User: The target is the Clp protease adapter protein ClpS from Actinomycetota: MKAHKETSAGVVMSSPMATPELDEAIEVDVATSENLPWMCIVWDDPVNLMSYVSYVFQTVLGYDKKRANELMMQVHTEGKAAVSSGERDKVEADVKKLQVAGLWATMQQAG

The starting design is an 86-residue minibinder: MSDEDYRAMSLEELEEYVDRMRTSYGLYKAYLEMVEADLKEMKAAGDPDYLSDKADAEHLRRELDGFGRELKRVEEIRDEKRAAQQ

Predicted starting complex, target first:
Amino acid sequence: MKAHKETSAGVVMSSPMATPELDEAIEVDVATSENLPWMCIVWDDPVNLMSYVSYVFQTVLGYDKKRANELMMQVHTEGKAAVSSGERDKVEADVKKLQVAGLWATMQQAG
Amino acid sequence: MSDEDYRAMSLEELEEYVDRMRTSYGLYKAYLEMVEADLKEMKAAGDPDYLSDKADAEHLRRELDGFGRELKRVEEIRDEKRAAQQ
């Protein structure tokens, strides 16, 4: 099994945790460290207008205006925000779409 | 970023940053033009969201104007550093 690695395209790996959870069939999204969700992180980038960042969150990630503005403000005030999460392939696709839109996006595994 | 932050950058870093800002500025101008065209259609159609979207577009225009002023400032600092290294 190949470990997940940070790349210049914005993929960031966290350490896995190997403890299985009881009753995992009900909580299919969170079970072990190998199955921990991935997160798409958007970083504050001075070349991006705040209104544009909010627009990208709405059009690329499907958020409504209120939620997109909340995430944009988090990026602006805290330097970054986790803007989506889920399976590796889904989050990788989100990162790529955001990068094509001109945002500074990376991914890392929750842990 | 402040002018002090820009002046701490190497010339190569400033050149790249200016290129990124110019590219973004062009994209944001195109985006604003699209938004303004959509507003014309919304107004003609009596769209109930017209006034709210118009306010958002006015905010975007102010942001773009500020970005343009910042770009000019960064370009001036880059030009000063370029001249100092000749």
């Amino acid at each position: 099994m190949k470990a997940h690695k940070e790349t210049s395209a914005g993929v960031v790996m966290s350490s896995p945790m190997a403890t299985p959870e009881l009753d995992e069939a009900i909580e299919v999204d969170v079970a072990t460290s190998e199955n921990l969700p991935w997160m798409c992180i958007v970083w504050d980038d001075p070349v991006n207008l705040m209104s544009y960042v909010s627009y990208v969150f709405q059009t690329v990630l499907g958020y409504d205006k209120k939620r997109a503005n909340e995430l944009m403000m988090q990026v602006h005030t805290e330097g970054k925000a986790a803007v989506s999460s889920g399976e590796r392939d889904k989050v990788e696709a989100d990162v790529k779409k955001l990068q094509v839109a001109g945002l500074w996006a990376t991914m890392q595994q929750a842990g | 970023m402040s002018d002090e932050d820009y002046r701490a950058m190497s010339l190569e870093e400033l050149e790249e940053y200016v290129d990124r800002m110019r590219t973004s500025y062009g994209l944001y101008k195109a985006y604003l033009e699209m938004v303004e065209a959509d507003l014309k259609e919304m107004k003609a159609a009596g769209d109930p969201d017209y006034l709210s979207d118009k306010a958002d577009a006015e905010h975007l225009r102010r942001e773009l104007d500020g970005f343009g002023r910042e770009l000019k400032r960064v370009e001036e600092i880059r030009d000063e550093k370029r001249a100092a290294q000749q």

How does it sit on ClpS?

Reply: Every structure and binding outcome here is a computed prediction, not a measurement. The binder's second and third helices lie against the target's Asp45 to Leu49 loop and the helix after it.

From binder helix 2, Tyr17 and Arg20 rest on target Val47, and Arg20 forms a salt bridge with Asp45. Binder Tyr28 hydrogen-bonds to the loop, while Tyr31 meets target Tyr52 and Tyr55. From helix 3, Asp56 pairs with target Lys65, Glu63 hydrogen-bonds to target Met50 and Ser51, and Phe67 covers target Val47 and Leu49.

User: Predict the effect of p.Tyr28Gln on complex formation.

Reply: Complex formation is predicted to be favoured, and this candidate becomes the running best. Glutamine keeps tyrosine's hydrogen bonds to the backbone of target Val47 and Leu49 and still touches Leu49 and Tyr52, though it gives up Asn48 and the packing against Val47. Binder Ser24 now bonds to Asn48 and binder Leu64 reaches Leu49, while Glu63 and Phe67 lose some contact. The smaller amide may let the helix settle better against the loop.

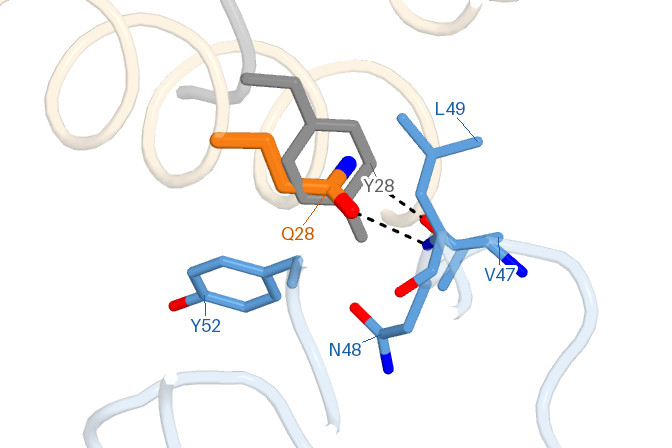
Substitution p.Tyr28Gln, with the old side chain gray, the new one orange, and target Val47, Asn48, Leu49 and Tyr52 blue. Only one of the repeated predictions is pictured each time, with dashes for its possible hydrogen bonds; some don't hold up in repeat predictions, and the text doesn't count them.

User: Weaker or stronger: the binder with p.Glu63Leu?

Reply: Much weaker, by prediction. Glutamate lies against target Leu49 and hydrogen-bonds to Ser51. Leucine cannot make that bond, which may be why this candidate has no reliable placement on the target.

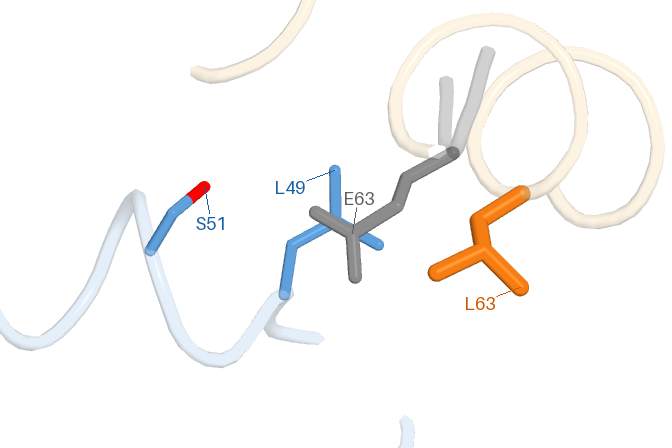
Substitution p.Glu63Leu beside target Leu49 and Ser51.

User: Would ordering p.Gln28Arg give me a better binder than I have now?

Reply: No, a far worse binder is predicted. Glutamine bonds to the backbone of target Val47 and Leu49, whereas arginine yields no dependable complex. Its long, charged side chain probably cannot reproduce that geometry.

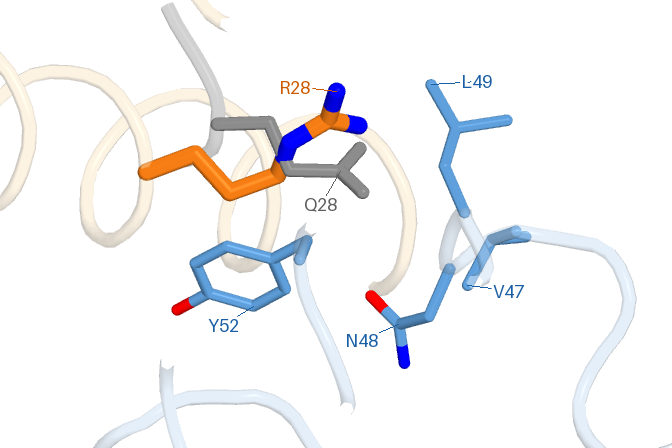
Substitution p.Gln28Arg with target Val47, Asn48, Leu49 and Tyr52.

User: Does p.Tyr31Arg reduce affinity for the target?

Reply: Yes, predicted affinity decreases. In the running best, Tyr31 touches target Tyr52. Arginine reaches both Tyr52 and Tyr55, but binder Gln28 loses its bond to the target's Val47 backbone. That loss, or placing a charge on a largely nonpolar patch, may outweigh the added contact.

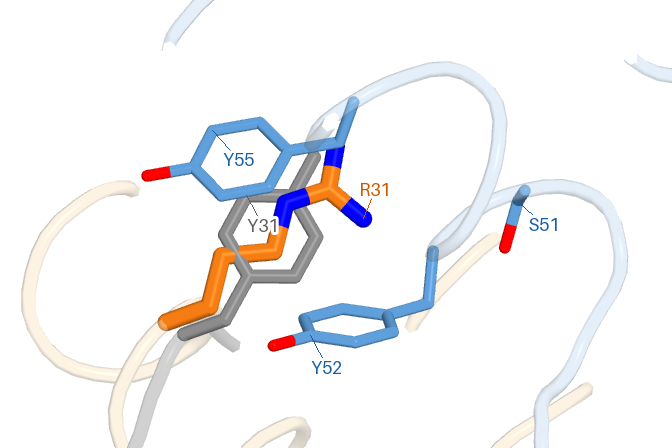
Substitution p.Tyr31Arg near target Ser51, Tyr52 and Tyr55.

User: Would the p.Arg20Phe variant bind more weakly than the running best, or more strongly?

Reply: Far more weakly, according to the prediction. Arginine's salt bridge to target Asp45 and its contact with Val47 disappear, and phenylalanine only grazes Gly102. The binder shifts, gaining some contacts elsewhere while its Tyr17 and Ser24 leave Val47. The charge pair seems to hold this end in place.

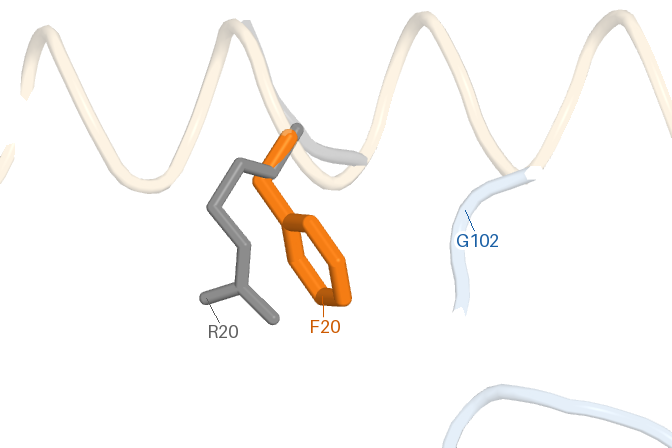
Substitution p.Arg20Phe near target Gly102, with the old binder laid onto the new pose.

User: What should p.Glu63Met do to complex formation?

Reply: It is predicted to be strongly disfavoured. No convincing bound arrangement emerges. Methionine could in principle cover target Leu49, but it cannot replace glutamate's bond to Ser51, on which this running best may depend.

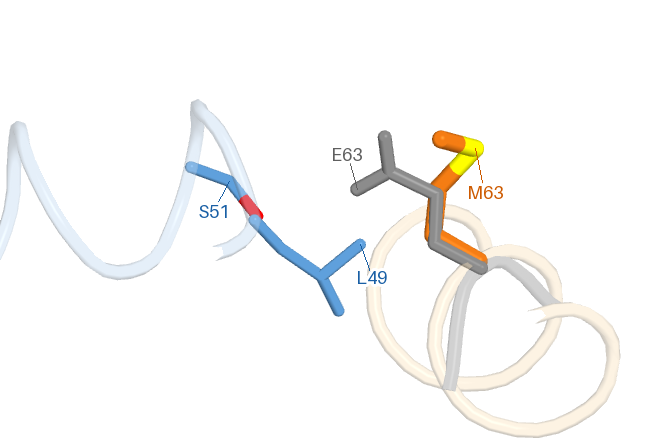
Substitution p.Glu63Met near target Leu49 and Ser51, with the variant laid onto the earlier design's pose.

User: Weaker or stronger with p.Gln28Leu?

Reply: Much weaker is the prediction, and the binder's position becomes uncertain. Leucine is close to glutamine in size but has no polar group for the backbone of target Val47 and Leu49, suggesting that filling the space is not enough.

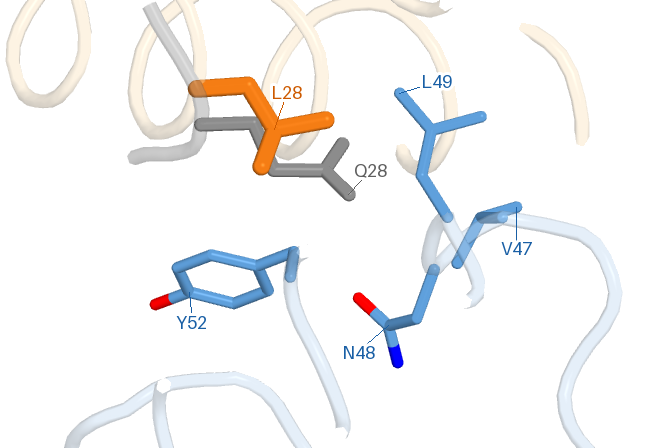
Substitution p.Gln28Leu with target Val47, Asn48, Leu49 and Tyr52.

User: Would p.Arg20Ser give me a better binder?

Reply: No, a much worse one is expected, with no well-defined complex. Serine is uncharged and probably too short to reach target Asp45 or cover Val47 as arginine does. Neither a small polar residue nor an aromatic one stands in for it.

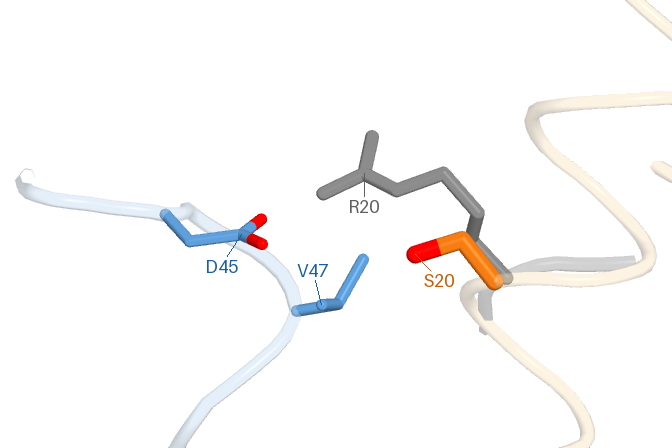
Substitution p.Arg20Ser beside target Asp45 and Val47.

User: Does p.Leu60Phe reduce affinity?

Reply: No, predicted affinity rises sharply, and the substitution joins Gln28 in the running best. On binder helix 3, leucine only brushes target Leu49 and Ser51. Phenylalanine presses against both, as well as Tyr52 and Tyr55, apparently filling an underused space beside those rings. New links also form from binder Tyr31 to target Thr59, binder Asp53 to target Lys65, and the binder's Ala57 backbone to target Tyr55.

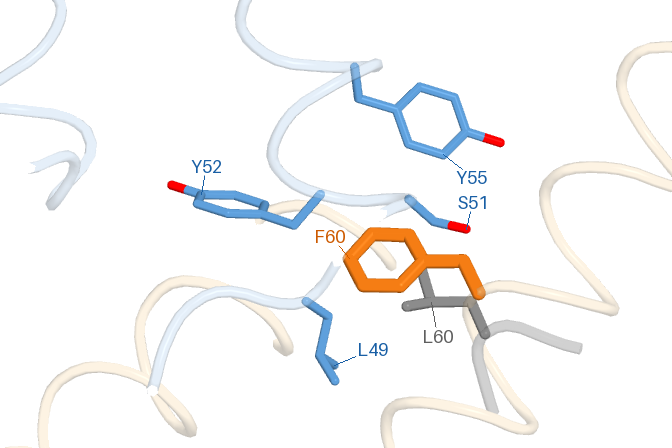
Substitution p.Leu60Phe with target Leu49, Ser51, Tyr52 and Tyr55.

User: Would p.Gln28Trp bind more weakly than the running best, or more strongly?

Reply: Much more weakly, as modelled. Tryptophan contacts target Val47, Asn48, Leu49 and Tyr52 but lacks glutamine's backbone hydrogen bonds. Binder Ser24 also loses its hold on Val47 and Asn48, so the bulky ring may be keeping the helix off the loop.

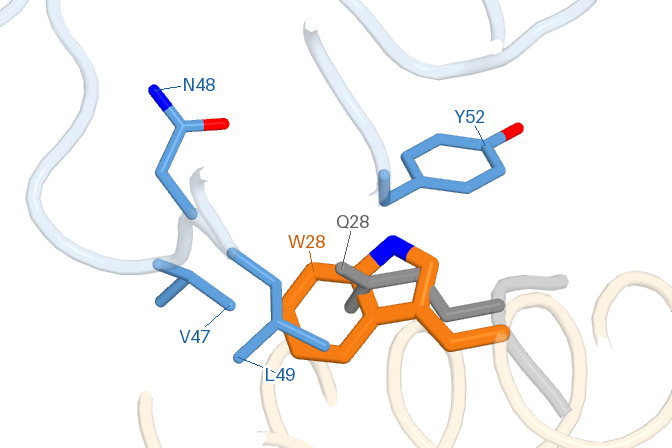
Substitution p.Gln28Trp with target Val47, Asn48, Leu49 and Tyr52.

User: Predict how p.Tyr31Met affects complex formation.

Reply: It is predicted to be favoured, so Met31 is carried forward with Gln28 and Phe60. Methionine gives up tyrosine's hydrogen bond to target Thr59, keeps Tyr52 and Tyr55, and adds Val56. A flexible nonpolar chain seems to suit this patch better than either tyrosine or arginine.

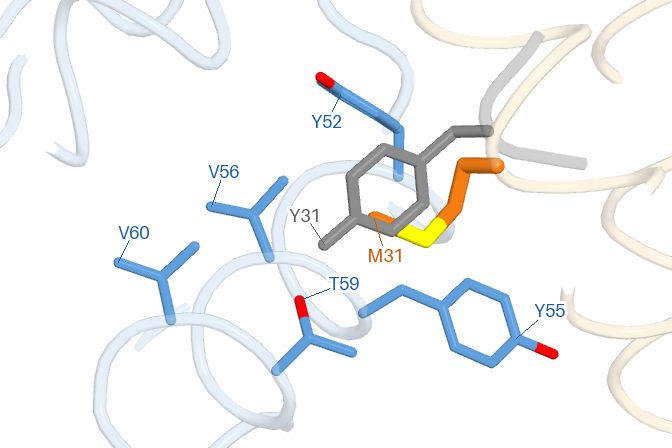
Substitution p.Tyr31Met with target Tyr52, Tyr55, Val56, Thr59 and Val60.

User: Weaker or stronger: the binder with p.Tyr17Lys?

Reply: Neither, by prediction, so the running best stands. Tyrosine leans on target Val47, while lysine finds no lasting partner. That contact appears dispensable, perhaps because other binder residues also cover Val47.

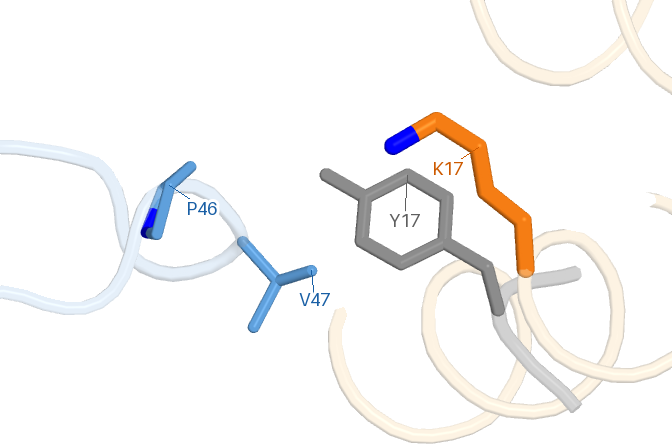
Substitution p.Tyr17Lys near target Pro46 and Val47.

User: Would ordering p.Ser24Leu get me a better binder?

Reply: No, an equivalent one is expected, and Ser24 stays. This helix 2 serine hydrogen-bonds to target Asn48 and the Val47 backbone. Leucine loses those bonds but sits against Val47 and Gly102, which may compensate.

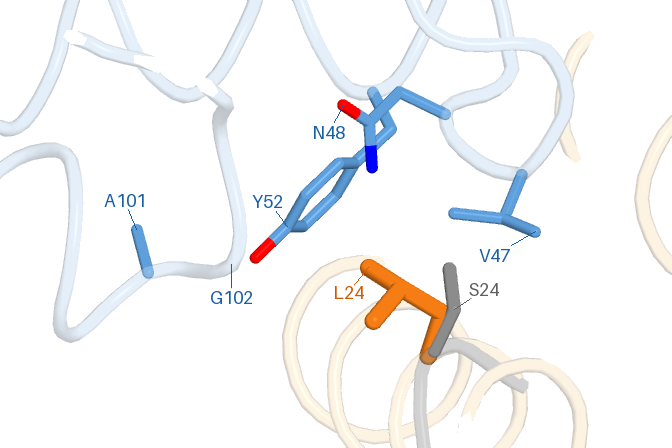
Substitution p.Ser24Leu with target Val47, Asn48, Tyr52, Ala101 and Gly102.

User: Does p.Glu63Leu reduce affinity when made in the current running best?

Reply: No, predicted affinity is about steady this time, and Glu63 is retained. Leucine keeps the contact with target Leu49 and loses the bond to Ser51. Phe60 and Met31 have arrived since the earlier candidate and may make that loss affordable, though their roles cannot be separated.

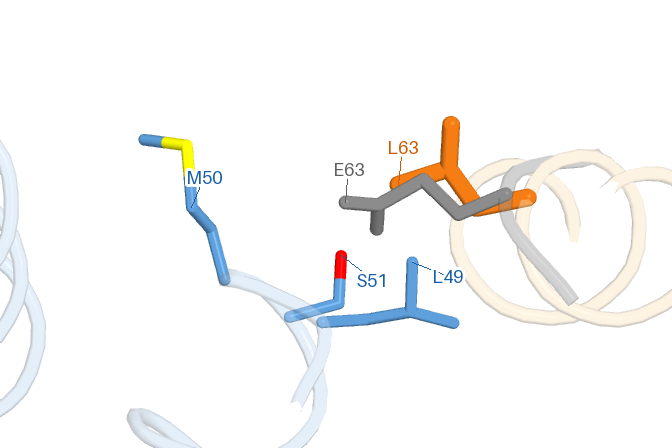
Substitution p.Glu63Leu beside target Leu49, Met50 and Ser51.

User: Would p.Glu63Tyr bind more weakly or more strongly?

Reply: Far more weakly, in the prediction, with no trustworthy placement. Losing the bond to target Ser51 cannot be the whole reason, since leucine is tolerated in this same design. The large ring may not fit beside Leu49 and the start of the target helix.

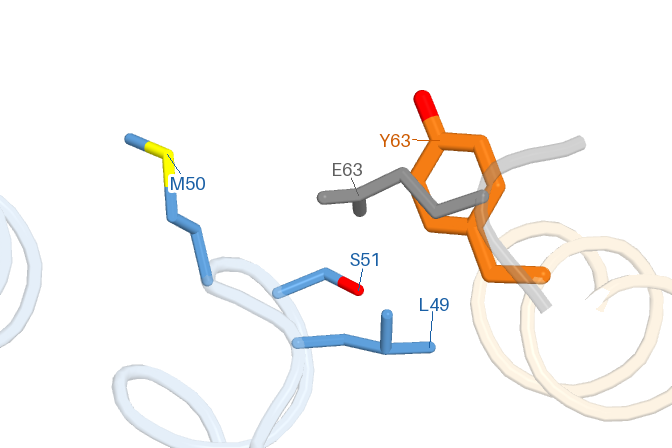
Substitution p.Glu63Tyr beside target Leu49, Met50 and Ser51.

User: What is the effect of p.Val35Ala on complex formation?

Reply: It is predicted to be essentially unaffected, so Val35 remains. At this helix 2 position, both residues touch target Tyr55. Alanine also meets target Met1, and binder Asp56 gains packing against target Lys65, without evident benefit.

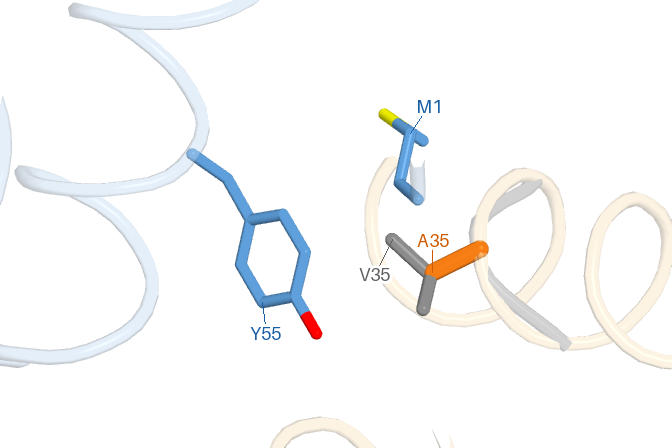
Substitution p.Val35Ala with target Met1 and Tyr55.

User: Weaker or stronger with p.Phe67Val?

Reply: Neither, as computed, and Phe67 is kept. The ring spans target Val47 and Leu49, whereas valine reaches only Leu49. Binder Met31 meanwhile picks up target Thr59. A smaller nonpolar side chain seems sufficient here.

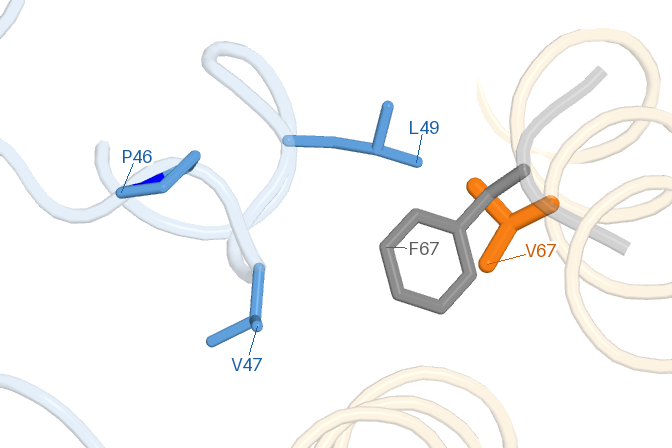
Substitution p.Phe67Val near target Pro46, Val47 and Leu49.

User: Would p.Ser24Ala be a better binder to order?

Reply: No, it is predicted to be equivalent and is not carried forward. Alanine still touches target Val47 but drops serine's bonds to Val47 and Asn48. Together with the leucine candidate, this suggests that those bonds add little.

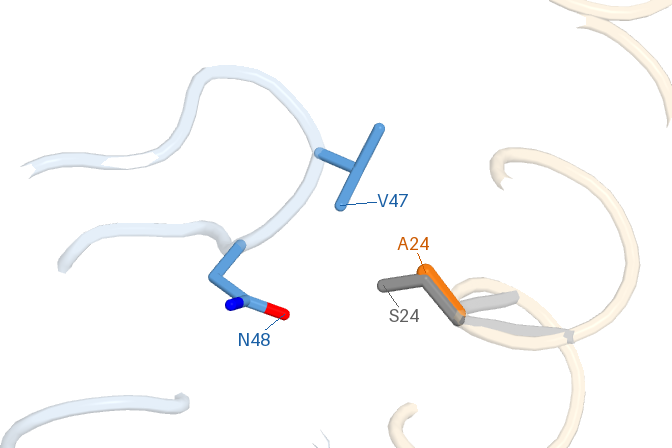
Substitution p.Ser24Ala beside target Val47 and Asn48.

User: Which design is best overall?

Reply: It is p.Tyr28Gln/p.Tyr31Met/p.Leu60Phe, which has a confidently modelled interface and is predicted to bind far better than the start: MSDEDYRAMSLEELEEYVDRMRTSYGLQKAMLEMVEADLKEMKAAGDPDYLSDKADAEHFRRELDGFGRELKRVEEIRDEKRAAQQ

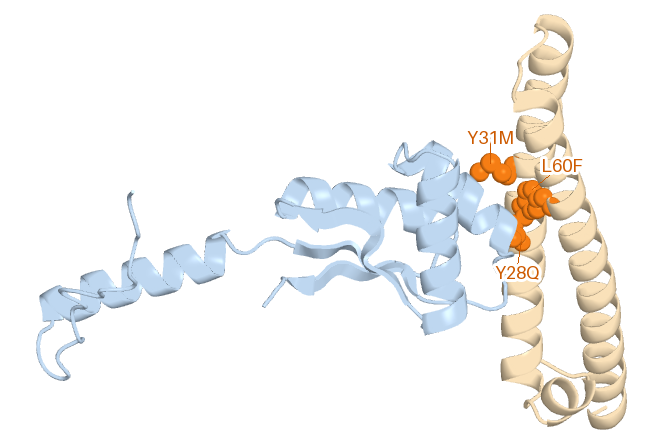
The final complex, with the target pale blue, the binder pale orange, and side chains that differ from the start as orange spheres.

User: What does this target want from a binder?

Reply: The predictions favour polar anchors on the target loop and nonpolar packing on the following helix. The binder's anchors are Arg20, whose long, positive side chain pairs with target Asp45, and Gln28, whose amide bonds to the backbone of target Val47 and Leu49. Around target Tyr52 and Tyr55, they favour an aromatic phenylalanine at binder position 60 and a flexible, uncharged methionine at 31.

Glutamate is the safer choice at binder position 63, since leucine is tolerated only in the design carrying Phe60 and Met31. Positions 17, 24, 35 and 67 accept the single substitutions tried. The predictions argue against phenylalanine or serine at 20, arginine, leucine or tryptophan at 28, arginine at 31, and tyrosine at 63, as well as methionine at 63 in the earlier design.